The site on this universal stress protein asks a binder to satisfy the backbone hydrogen bonds of an exposed strand edge while covering the hydrophobic side chains on either side of it, all within a partly charged rim.

Target sequence: MYKHLLVAVDGSLLSESAFKRALVFAKEMGATITLIRAIPEDHLLVYQAEMLGTTQAHHTDQARKNAQTYLDNLEMEARHALVPCNAVVTVNDHPHEAIVEAAQNQGCDLIVMGSHGRHGMTGFLLGSETQRVLARTRLPVLVYR

Starting design, a 65-residue minibinder: MEILIVVKTFEEATKMLKFLLPKHEPISEPLKSKTENIEVKFLIYYSEELGDEATVYVIVNKLMQ

Computed backbone of the complex, before any changes:
């Protein structure tokens, strides 16, 4: 039985659908949820920063604040569902590393993701970030497509 | 809807499926593929809760220990 789910969200409808399904799953088991939103660090070139009238640090800070507001809304959904939930925003160019590291640091026992797959010759293709998570974790993983 | 479950044992997948699809009816017989350390099962269900078919892939990876 799982006690603490890590749910990765990226603002897509698929990841939000996975979160909503994870709420039902967590409630049935009496589990808690950690939400994670990994955002890339913005690597502005000098001329780009001058054209925008900003700095890399300020731009990243605004993106972090926007992501936190987004997660606050999802945490509210969890509260209404009576599922204990906390949220983590992390700045990382490699979301798969952030997901795996957060699952370890938070003591999660299941990773939940949404993933866009392709219908290829195998009929079973995962998005690259999902494949990278699967390659790096020893935790069970639940993927919705 | 497609669901992928990656676990160490099929027993773990079975327990998870009871919570994911508590009311389900199989539409087709499971297909299996097996290598030395990886077993893949392909399962098709109708679920009242989803209101549609759910295609479930179970990957049992014994190397996840």
């Amino acid at each position: 039985m799982y006690k603490h789910l890590l749910v990765a969200v990226d603002g897509s409808l698929l990841s939000e659908s996975a979160f909503k399904r994870a709420l039902v799953f967590a409630k049935e088991m009496g589990a808690t949820i950690t939400l994670i939103r990994a955002i890339p660090e913005d690597h502005l070139l000098v001329y780009q920063a001058e054209m925008l009238g900003t700095t890399q640090a300020h731009h990243t800070d605004q993106a972090r604040k926007n992501a936190q507001t987004y997660l606050d809304n999802l945490e509210m959904e969890a509260r209404h569902a009576l599922v204990p939930c906390n949220a983590v925003v992390t700045v990382n160019d490699h979301p798969h590393e952030a997901i795996v590291e957060a699952a370890q640091n938070q003591g999660c026992d299941l990773i939940v993701m949404g993933s866009h797959g392709r219908h290829g010759m195998t009929g079973f293709l995962l998005g690259s970030e999902t494949q990278r998570v699967l390659a790096r974790t020893r935790l069970p993983v639940l993927v919705y497509r | 809807m497609e669901i992928l479950i990656v676990v160490k044992t099929f027993e773990e997948a079975t327990k998870m499926l009871k919570f994911l699809l508590p009311k389900h009816e199989p539409i087709s017989e499971p297909l299996k593929s097996k290598t030395e350390n990886i077993e893949v099962k392909f399962l098709i269900y109708y679920s009242e809760e989803l209101g549609d078919e759910a295609t479930v892939y179970v990957i049992v990876n014994k190397l996840m220990q």

All structures and binding outcomes described here were computed rather than measured.

At the start, the binder's first strand ran along that edge, with Glu2, Leu4 and Val6 making backbone hydrogen bonds to target Arg145, Val143 and Val141, respectively. The binder's helix lay over target Tyr2, Phe25 and Leu142. Each variant was built on and compared with the working design, the best one up to that point. All mutations were in the binder.

## Design 1: position 41

By the model's reckoning, tyrosine in place of Lys41 made a stronger binder than the starting design. Neither side chain at this third-strand position held a steady contact with the target, so the interface offered no explanation. This variant became the working design.

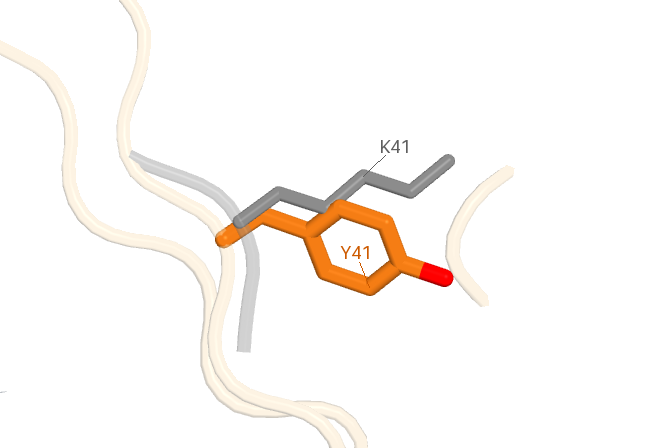
Tyrosine (orange) in place of Lys41 (gray), with no target residue, otherwise blue in close-ups, near enough to draw. Here and below, any dashes link polar atoms that lie close in one sampled model; only those that persist from model to model count as bonds in the text.

## Design 2: positions 12, 40 and 64

With leucine in place of Glu12, asparagine in place of Val40 and glutamate in place of Met64, the binder was predicted to grip far more loosely. It could not be placed reliably on the target. Previously, Glu12 had hydrogen-bonded to target Tyr2, the loop residue Met64 had rested against target Arg138 and Leu139, and Val40 had made no lasting contact. The loss could not be assigned to one mutation, and none was kept.

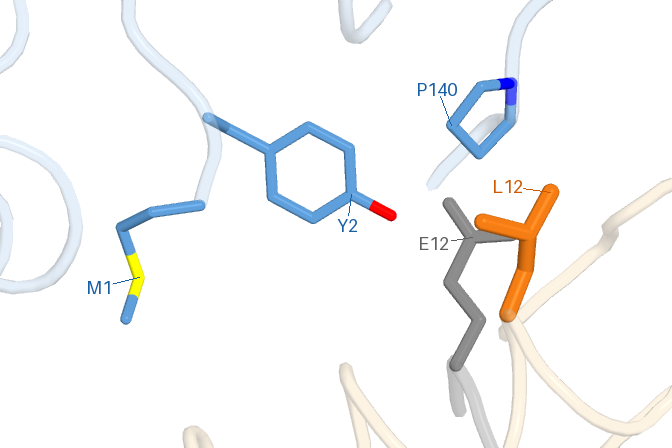
Leucine in place of Glu12, with target Met1, Tyr2 and Pro140.

## Design 3: position 4

The binder with threonine in place of Leu4 was a comparable hit in the prediction. Leucine had touched target Phe124, Leu126 and Val143, whereas the smaller threonine packed only against Leu126. The backbone bond to target Val143 survived, suggesting that strand pairing mattered more here than side-chain bulk. Leu4 stayed.

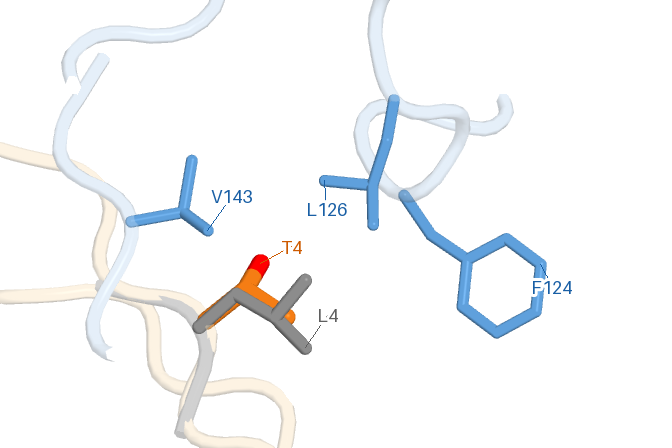
Threonine in place of Leu4, with target Phe124, Leu126 and Val143.

## Design 4: positions 3, 12 and 19

The computed verdict on valine in place of Ile3, leucine in place of Glu12 and arginine in place of Phe19 was neutral for binding. Val3 reached target Leu142 as well as Tyr144, while Leu12 gave up the bond to target Tyr2. Arg19 lost target Met1 but still lay against Phe25, Glu28 and Met29, and bonded to the Glu28 backbone. Binder Gln65 also gained a backbone bond to target Arg138. Gains may have offset losses, and the working design was unchanged.

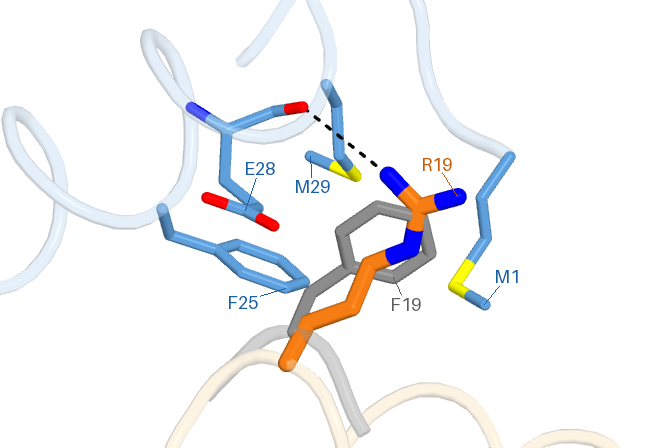
Arginine in place of Phe19, with target Met1, Phe25, Glu28 and Met29.

## Design 5: positions 3, 4 and 20

The predicted outcome of tyrosine in place of Ile3, isoleucine in place of Leu4 and methionine in place of Leu20 was a large loss of binding. Tyr3 kept target Tyr144 and added a hydrogen bond to target Arg21, Ile4 traded target Phe124 for Arg145, and Met20 kept leucine's partners. These modest changes did not explain the drop, although the bulky tyrosine may have strained the strand's fit. The set was dropped.

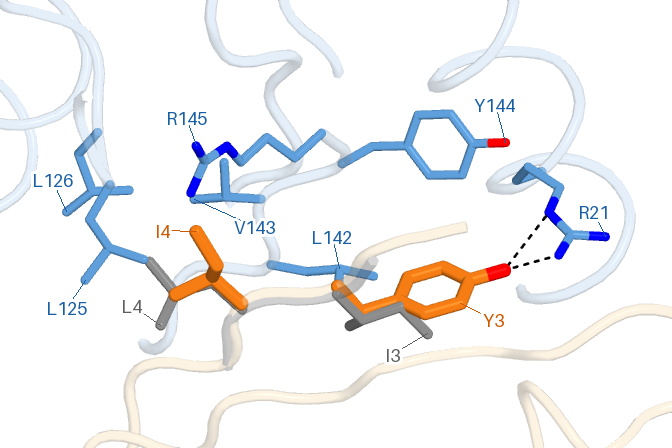
Isoleucine in place of Leu4 and tyrosine in place of Ile3, with target residues including Arg21, Leu126, Tyr144 and Arg145.

## Design 6: positions 14, 19 and 37

The model rated the variant with methionine in place of Thr14, histidine in place of Phe19 and glycine in place of Asn37 as good a binder as the working design. Histidine's smaller, more polar ring still covered target Phe25, Glu28 and Met29, though not Met1. Positions 14 and 37 had no steady partner before or after. Nothing was carried forward.

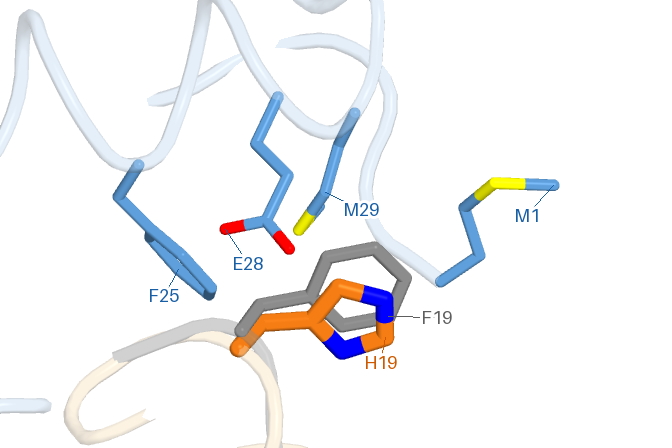
Histidine in place of Phe19, with target Met1, Phe25, Glu28 and Met29.

## Design 7: positions 19, 30 and 40

Once it had histidine in place of Phe19, glutamate in place of Pro30 and arginine in place of Val40, the binder was expected to grip more tightly. His19 made the same contacts as in design 6, and the strand positions 30 and 40 engaged the target in neither form. The contrast with design 6 hinted at a contribution from the strand mutations, but the contacts gave no reason. All three entered the working design.

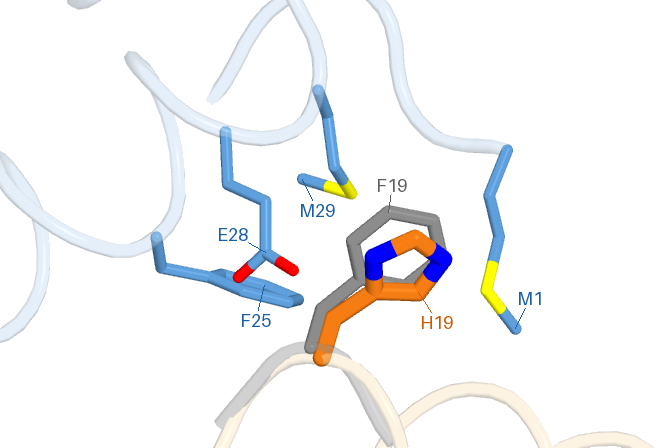
Histidine in place of Phe19, beside target Met1, Phe25, Glu28 and Met29.

## Design 8: positions 1, 6 and 20

Glutamate in place of Met1, alanine in place of Val6 and valine in place of Leu20 gave a comparable predicted hit. Glu1 turned packing against target Arg21 into a salt bridge. Ala6 lost target Leu134 but kept its backbone bond, Val20 added target Tyr144 to Phe25 and Leu142, and binder His19 gained a hydrogen bond to target Glu28. The new contacts may have made up for the lost packing. The mutations were not retained.

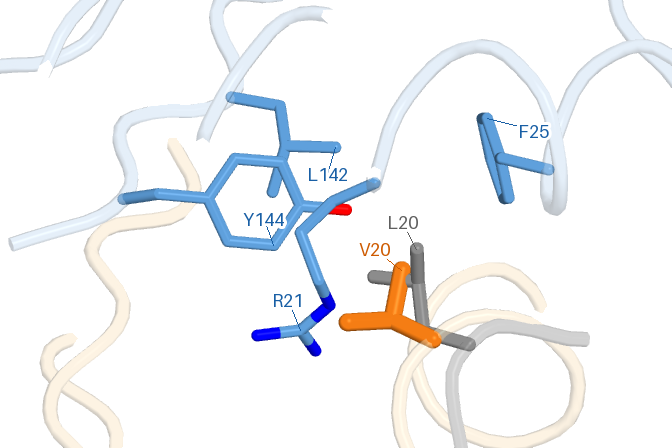
Valine in place of Leu20, with target Arg21, Phe25, Leu142 and Tyr144.

## Design 9: position 17

Isoleucine in place of Leu17 was computed to be neutral for binding. Neither isomer at this helix position steadily touched the target, and a new contact between binder Ile3 and target Leu142 brought no evident benefit. The working design stood.

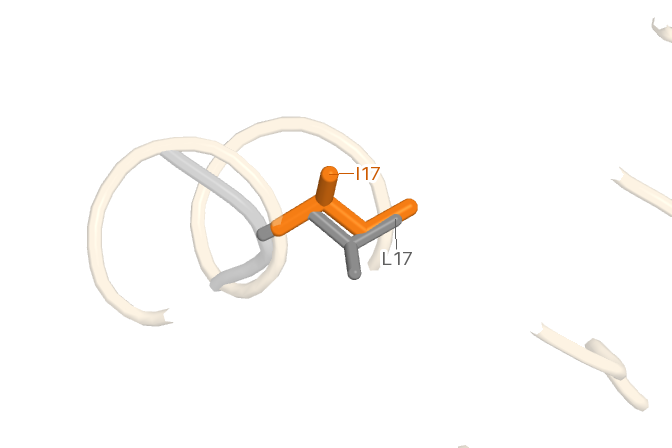
Isoleucine in place of Leu17, with no target residue close enough to show.

## Design 10: position 57

For modelled engagement of the target, arginine in place of Tyr57 was a large loss. The tyrosine, on the fourth strand, had packed against target Phe124, while arginine found no stable partner. Binder Glu12 and Met64 also lost their packing against target Tyr2 and Leu139. A flexible, charged side chain probably substituted poorly for ring-to-ring contact, and Tyr57 stayed.

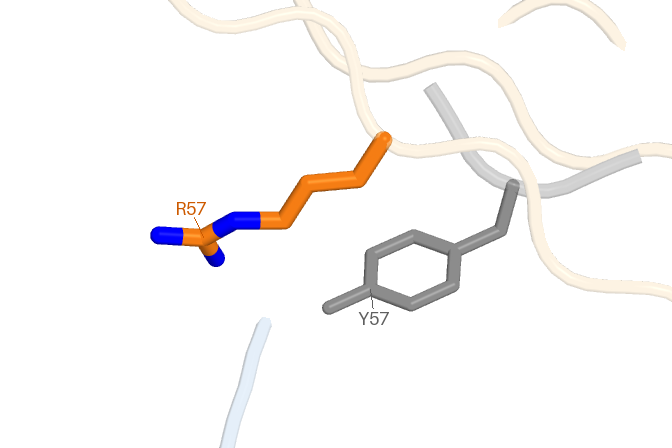
Arginine in place of Tyr57, with the old binder laid onto the new pose and no target residue near enough to draw.

## Design 11: position 15

In the model's estimate, glutamate in place of Lys15 made a far weaker binder. The lysine had reached from the helix to target Met1, and the variant had no dependable bound structure. The charge reversal was evidently costly in this sequence, but there were no new contacts to show why. It was not kept.

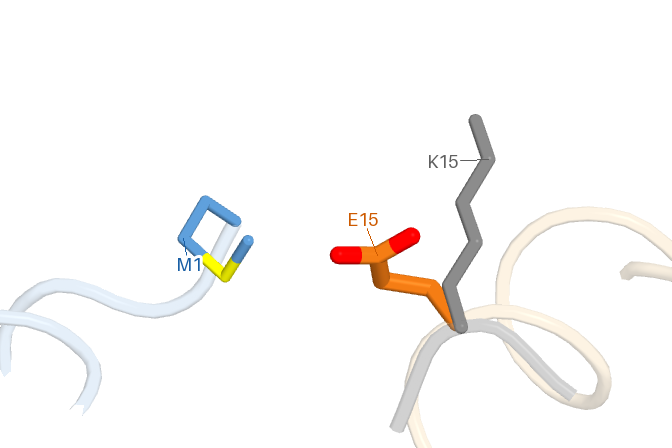
Glutamate in place of Lys15, with target Met1.

## Design 12: positions 2, 12 and 15

With phenylalanine in place of Glu2, arginine in place of Glu12 and isoleucine in place of Lys15, the predicted grip was far looser. Phe2 kept the backbone bond to target Arg145 but lost the salt bridge. Arg12 left target Tyr2 and only grazed target Met1, which Ile15 still touched. The binder shifted, taking Leu4 and Tyr57 off target Phe124 and His19 off target Met29. Any of these losses could have contributed, and the set was discarded.

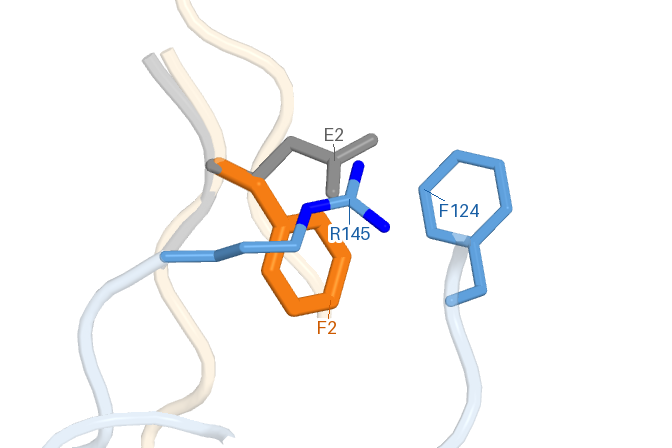
Phenylalanine in place of Glu2, with target Phe124 and Arg145.

## Design 13: positions 17, 26 and 42

The binder with isoleucine in place of Leu17, leucine in place of Pro26 and lysine in place of Phe42 was a stronger predicted hit. None of these positions had held a steady contact, and now only Lys42 brushed target Phe124. That ring, however, left binder Leu4 and met binder Lys32, Arg40 and Ile59. Fuller coverage by the binder's sheet plausibly explained the gain, though no single mutation could be credited. All three joined the working design.

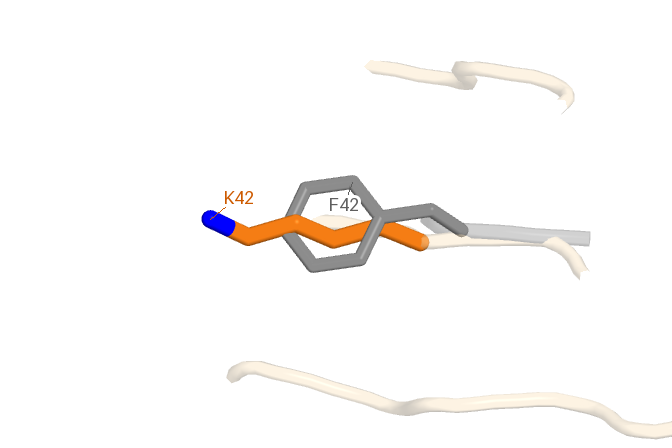
Lysine in place of Phe42, with no target residue close enough to show.

## Design 14: position 3

The prediction for methionine in place of Ile3 was neutral. Methionine kept target Tyr144 and added Leu142, as valine had in design 4, suggesting that several aliphatic shapes fitted here. Ile3 remained.

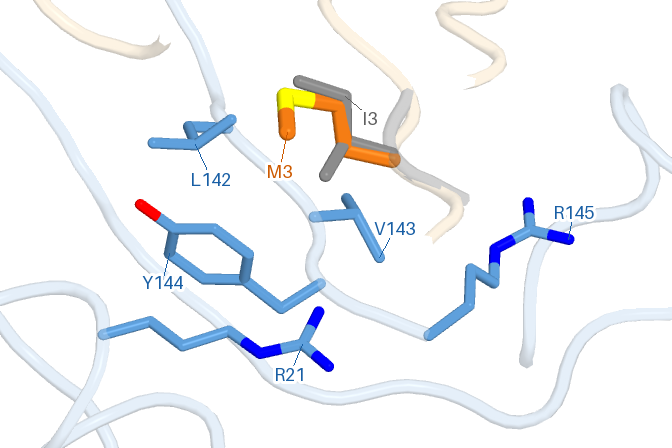
Methionine in place of Ile3, with target residues including Arg21, Leu142 and Tyr144.

## Design 15: position 15

Glutamate in place of Lys15 brought no change in predicted engagement. Glu15 lay against target Met1 as lysine had. The same mutation had been very costly in design 11, so the mutations from design 13 apparently made the complex more tolerant, perhaps through a firmer seat on target Phe124. Lys15 was retained.

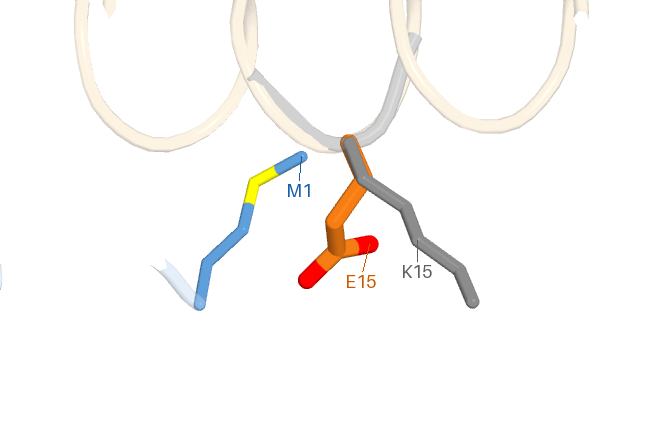
Glutamate in place of Lys15, beside target Met1.

## Design 16: positions 1, 2 and 57

By the model's reckoning, isoleucine in place of Met1, aspartate in place of Glu2 and asparagine in place of Tyr57 gave a weaker binder. Ile1 still met target Arg21, and Asp2 preserved the salt bridge to target Arg145. Asn57 gave up target Gly123 and Phe124 for a glancing contact with Arg145, and binder Lys32 also left Phe124. The missing tyrosine was the likeliest cause, given design 10. The working design stood.

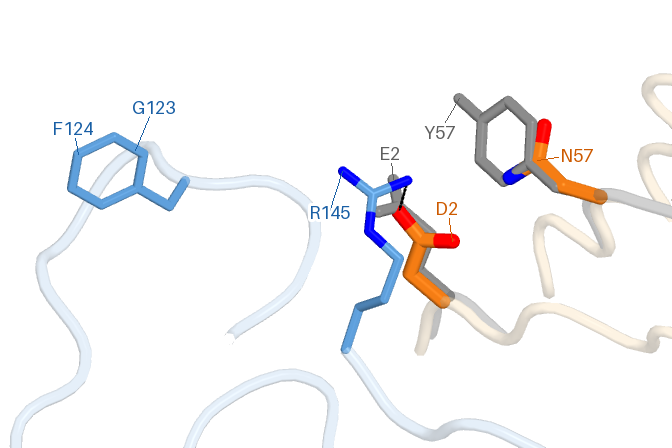
Aspartate in place of Glu2 and asparagine in place of Tyr57, with target Gly123, Phe124 and Arg145.

## Design 17: position 7

With leucine in place of Val7, the binder was expected to grip about as tightly as before. Valine had only skimmed target Tyr2 and Pro140, while the longer leucine settled against Pro140. Binder Leu4 gained target Arg145, and binder Met16 exchanged target Leu142 for Leu110. The packing seemed merely redistributed, and Val7 stayed.

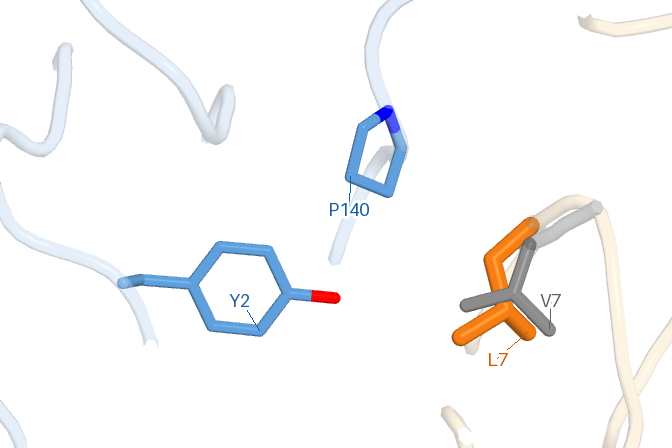
Leucine in place of Val7, with target Tyr2 and Pro140.

## Design 18: positions 2, 3 and 40

Leucine in place of Glu2, tyrosine in place of Ile3 and alanine in place of Arg40 gave a far weaker predicted hit. Leu2 reached target Phe124 but lost the salt bridge to Arg145, and Tyr3 added target Leu142. Binder Ala40 and Lys32 were off target Phe124, although Leu4 regained it, and binder Met1 left target Arg21. The lost acid recalled design 12 and the tyrosine design 5, but neither had been tested alone. None was adopted.

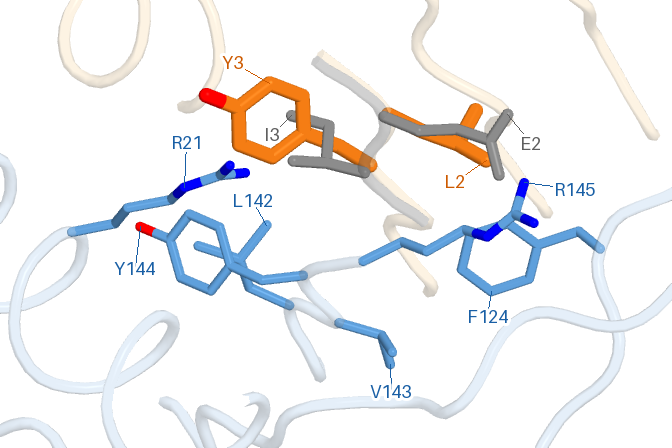
Leucine in place of Glu2 and tyrosine in place of Ile3, with target residues including Phe124, Leu142, Tyr144 and Arg145.

## Design 19: positions 12, 15 and 57

Arginine in place of Glu12, arginine in place of Lys15 and alanine in place of Tyr57 were together computed to be strongly destabilizing for binding. No trustworthy placement emerged. The original side chains had engaged target Tyr2, Met1 and the Gly123–Phe124 loop, respectively, so the helix and sheet may have lost their footing together. The variant was set aside.

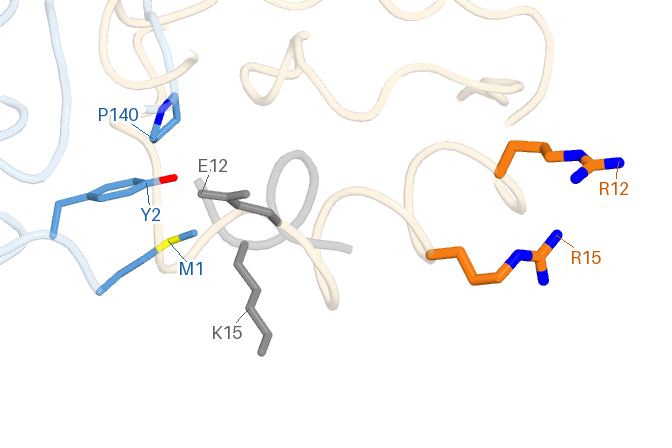
Arginine in place of both Glu12 and Lys15, laid onto the earlier design's pose, with target Met1, Tyr2 and Pro140.

## The final design

Design 13 was the best overall and was predicted to bind far better than the start. It carried Ile17, His19, Leu26, Glu30, Arg40, Tyr41 and Lys42.

Final sequence: MEILIVVKTFEEATKMIKHLLPKHELISEELKSKTENIERYKLIYYSEELGDEATVYVIVNKLMQ

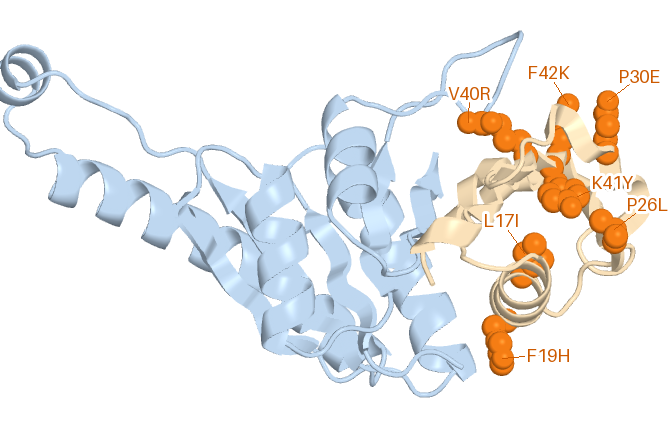
The final complex, with the target pale blue, the binder pale orange and side chains that differ from the start as orange spheres.

## What this target wants

The predictions favored a binder strand paired through positions 2, 4 and 6 with target Arg145, Val143 and Val141. They favored an acid at position 2 for the salt bridge and an aliphatic residue at position 3 against target Tyr144, while smaller side chains were tolerated at positions 4 and 6.

On the helix, hydrophobic residues at positions 16 and 20 covered target Phe25 and Leu142, and position 19 accepted phenylalanine, histidine or arginine. Glu12 bonded to target Tyr2 but was dispensable in one combination. On the sheet, the predictions favored surrounding target Phe124 with Tyr57, Ile59 and the long side chains of Lys32 and Arg40.

The clearest change to avoid was replacing Tyr57, which lowered predicted binding in every design that did so. Hydrophobic residues at position 2, tyrosine at position 3 and arginine at position 12 appeared only in designs predicted to be far weaker, though always alongside other mutations. Lysine was the safer choice at position 15, where the cost of glutamate depended on the rest of the binder.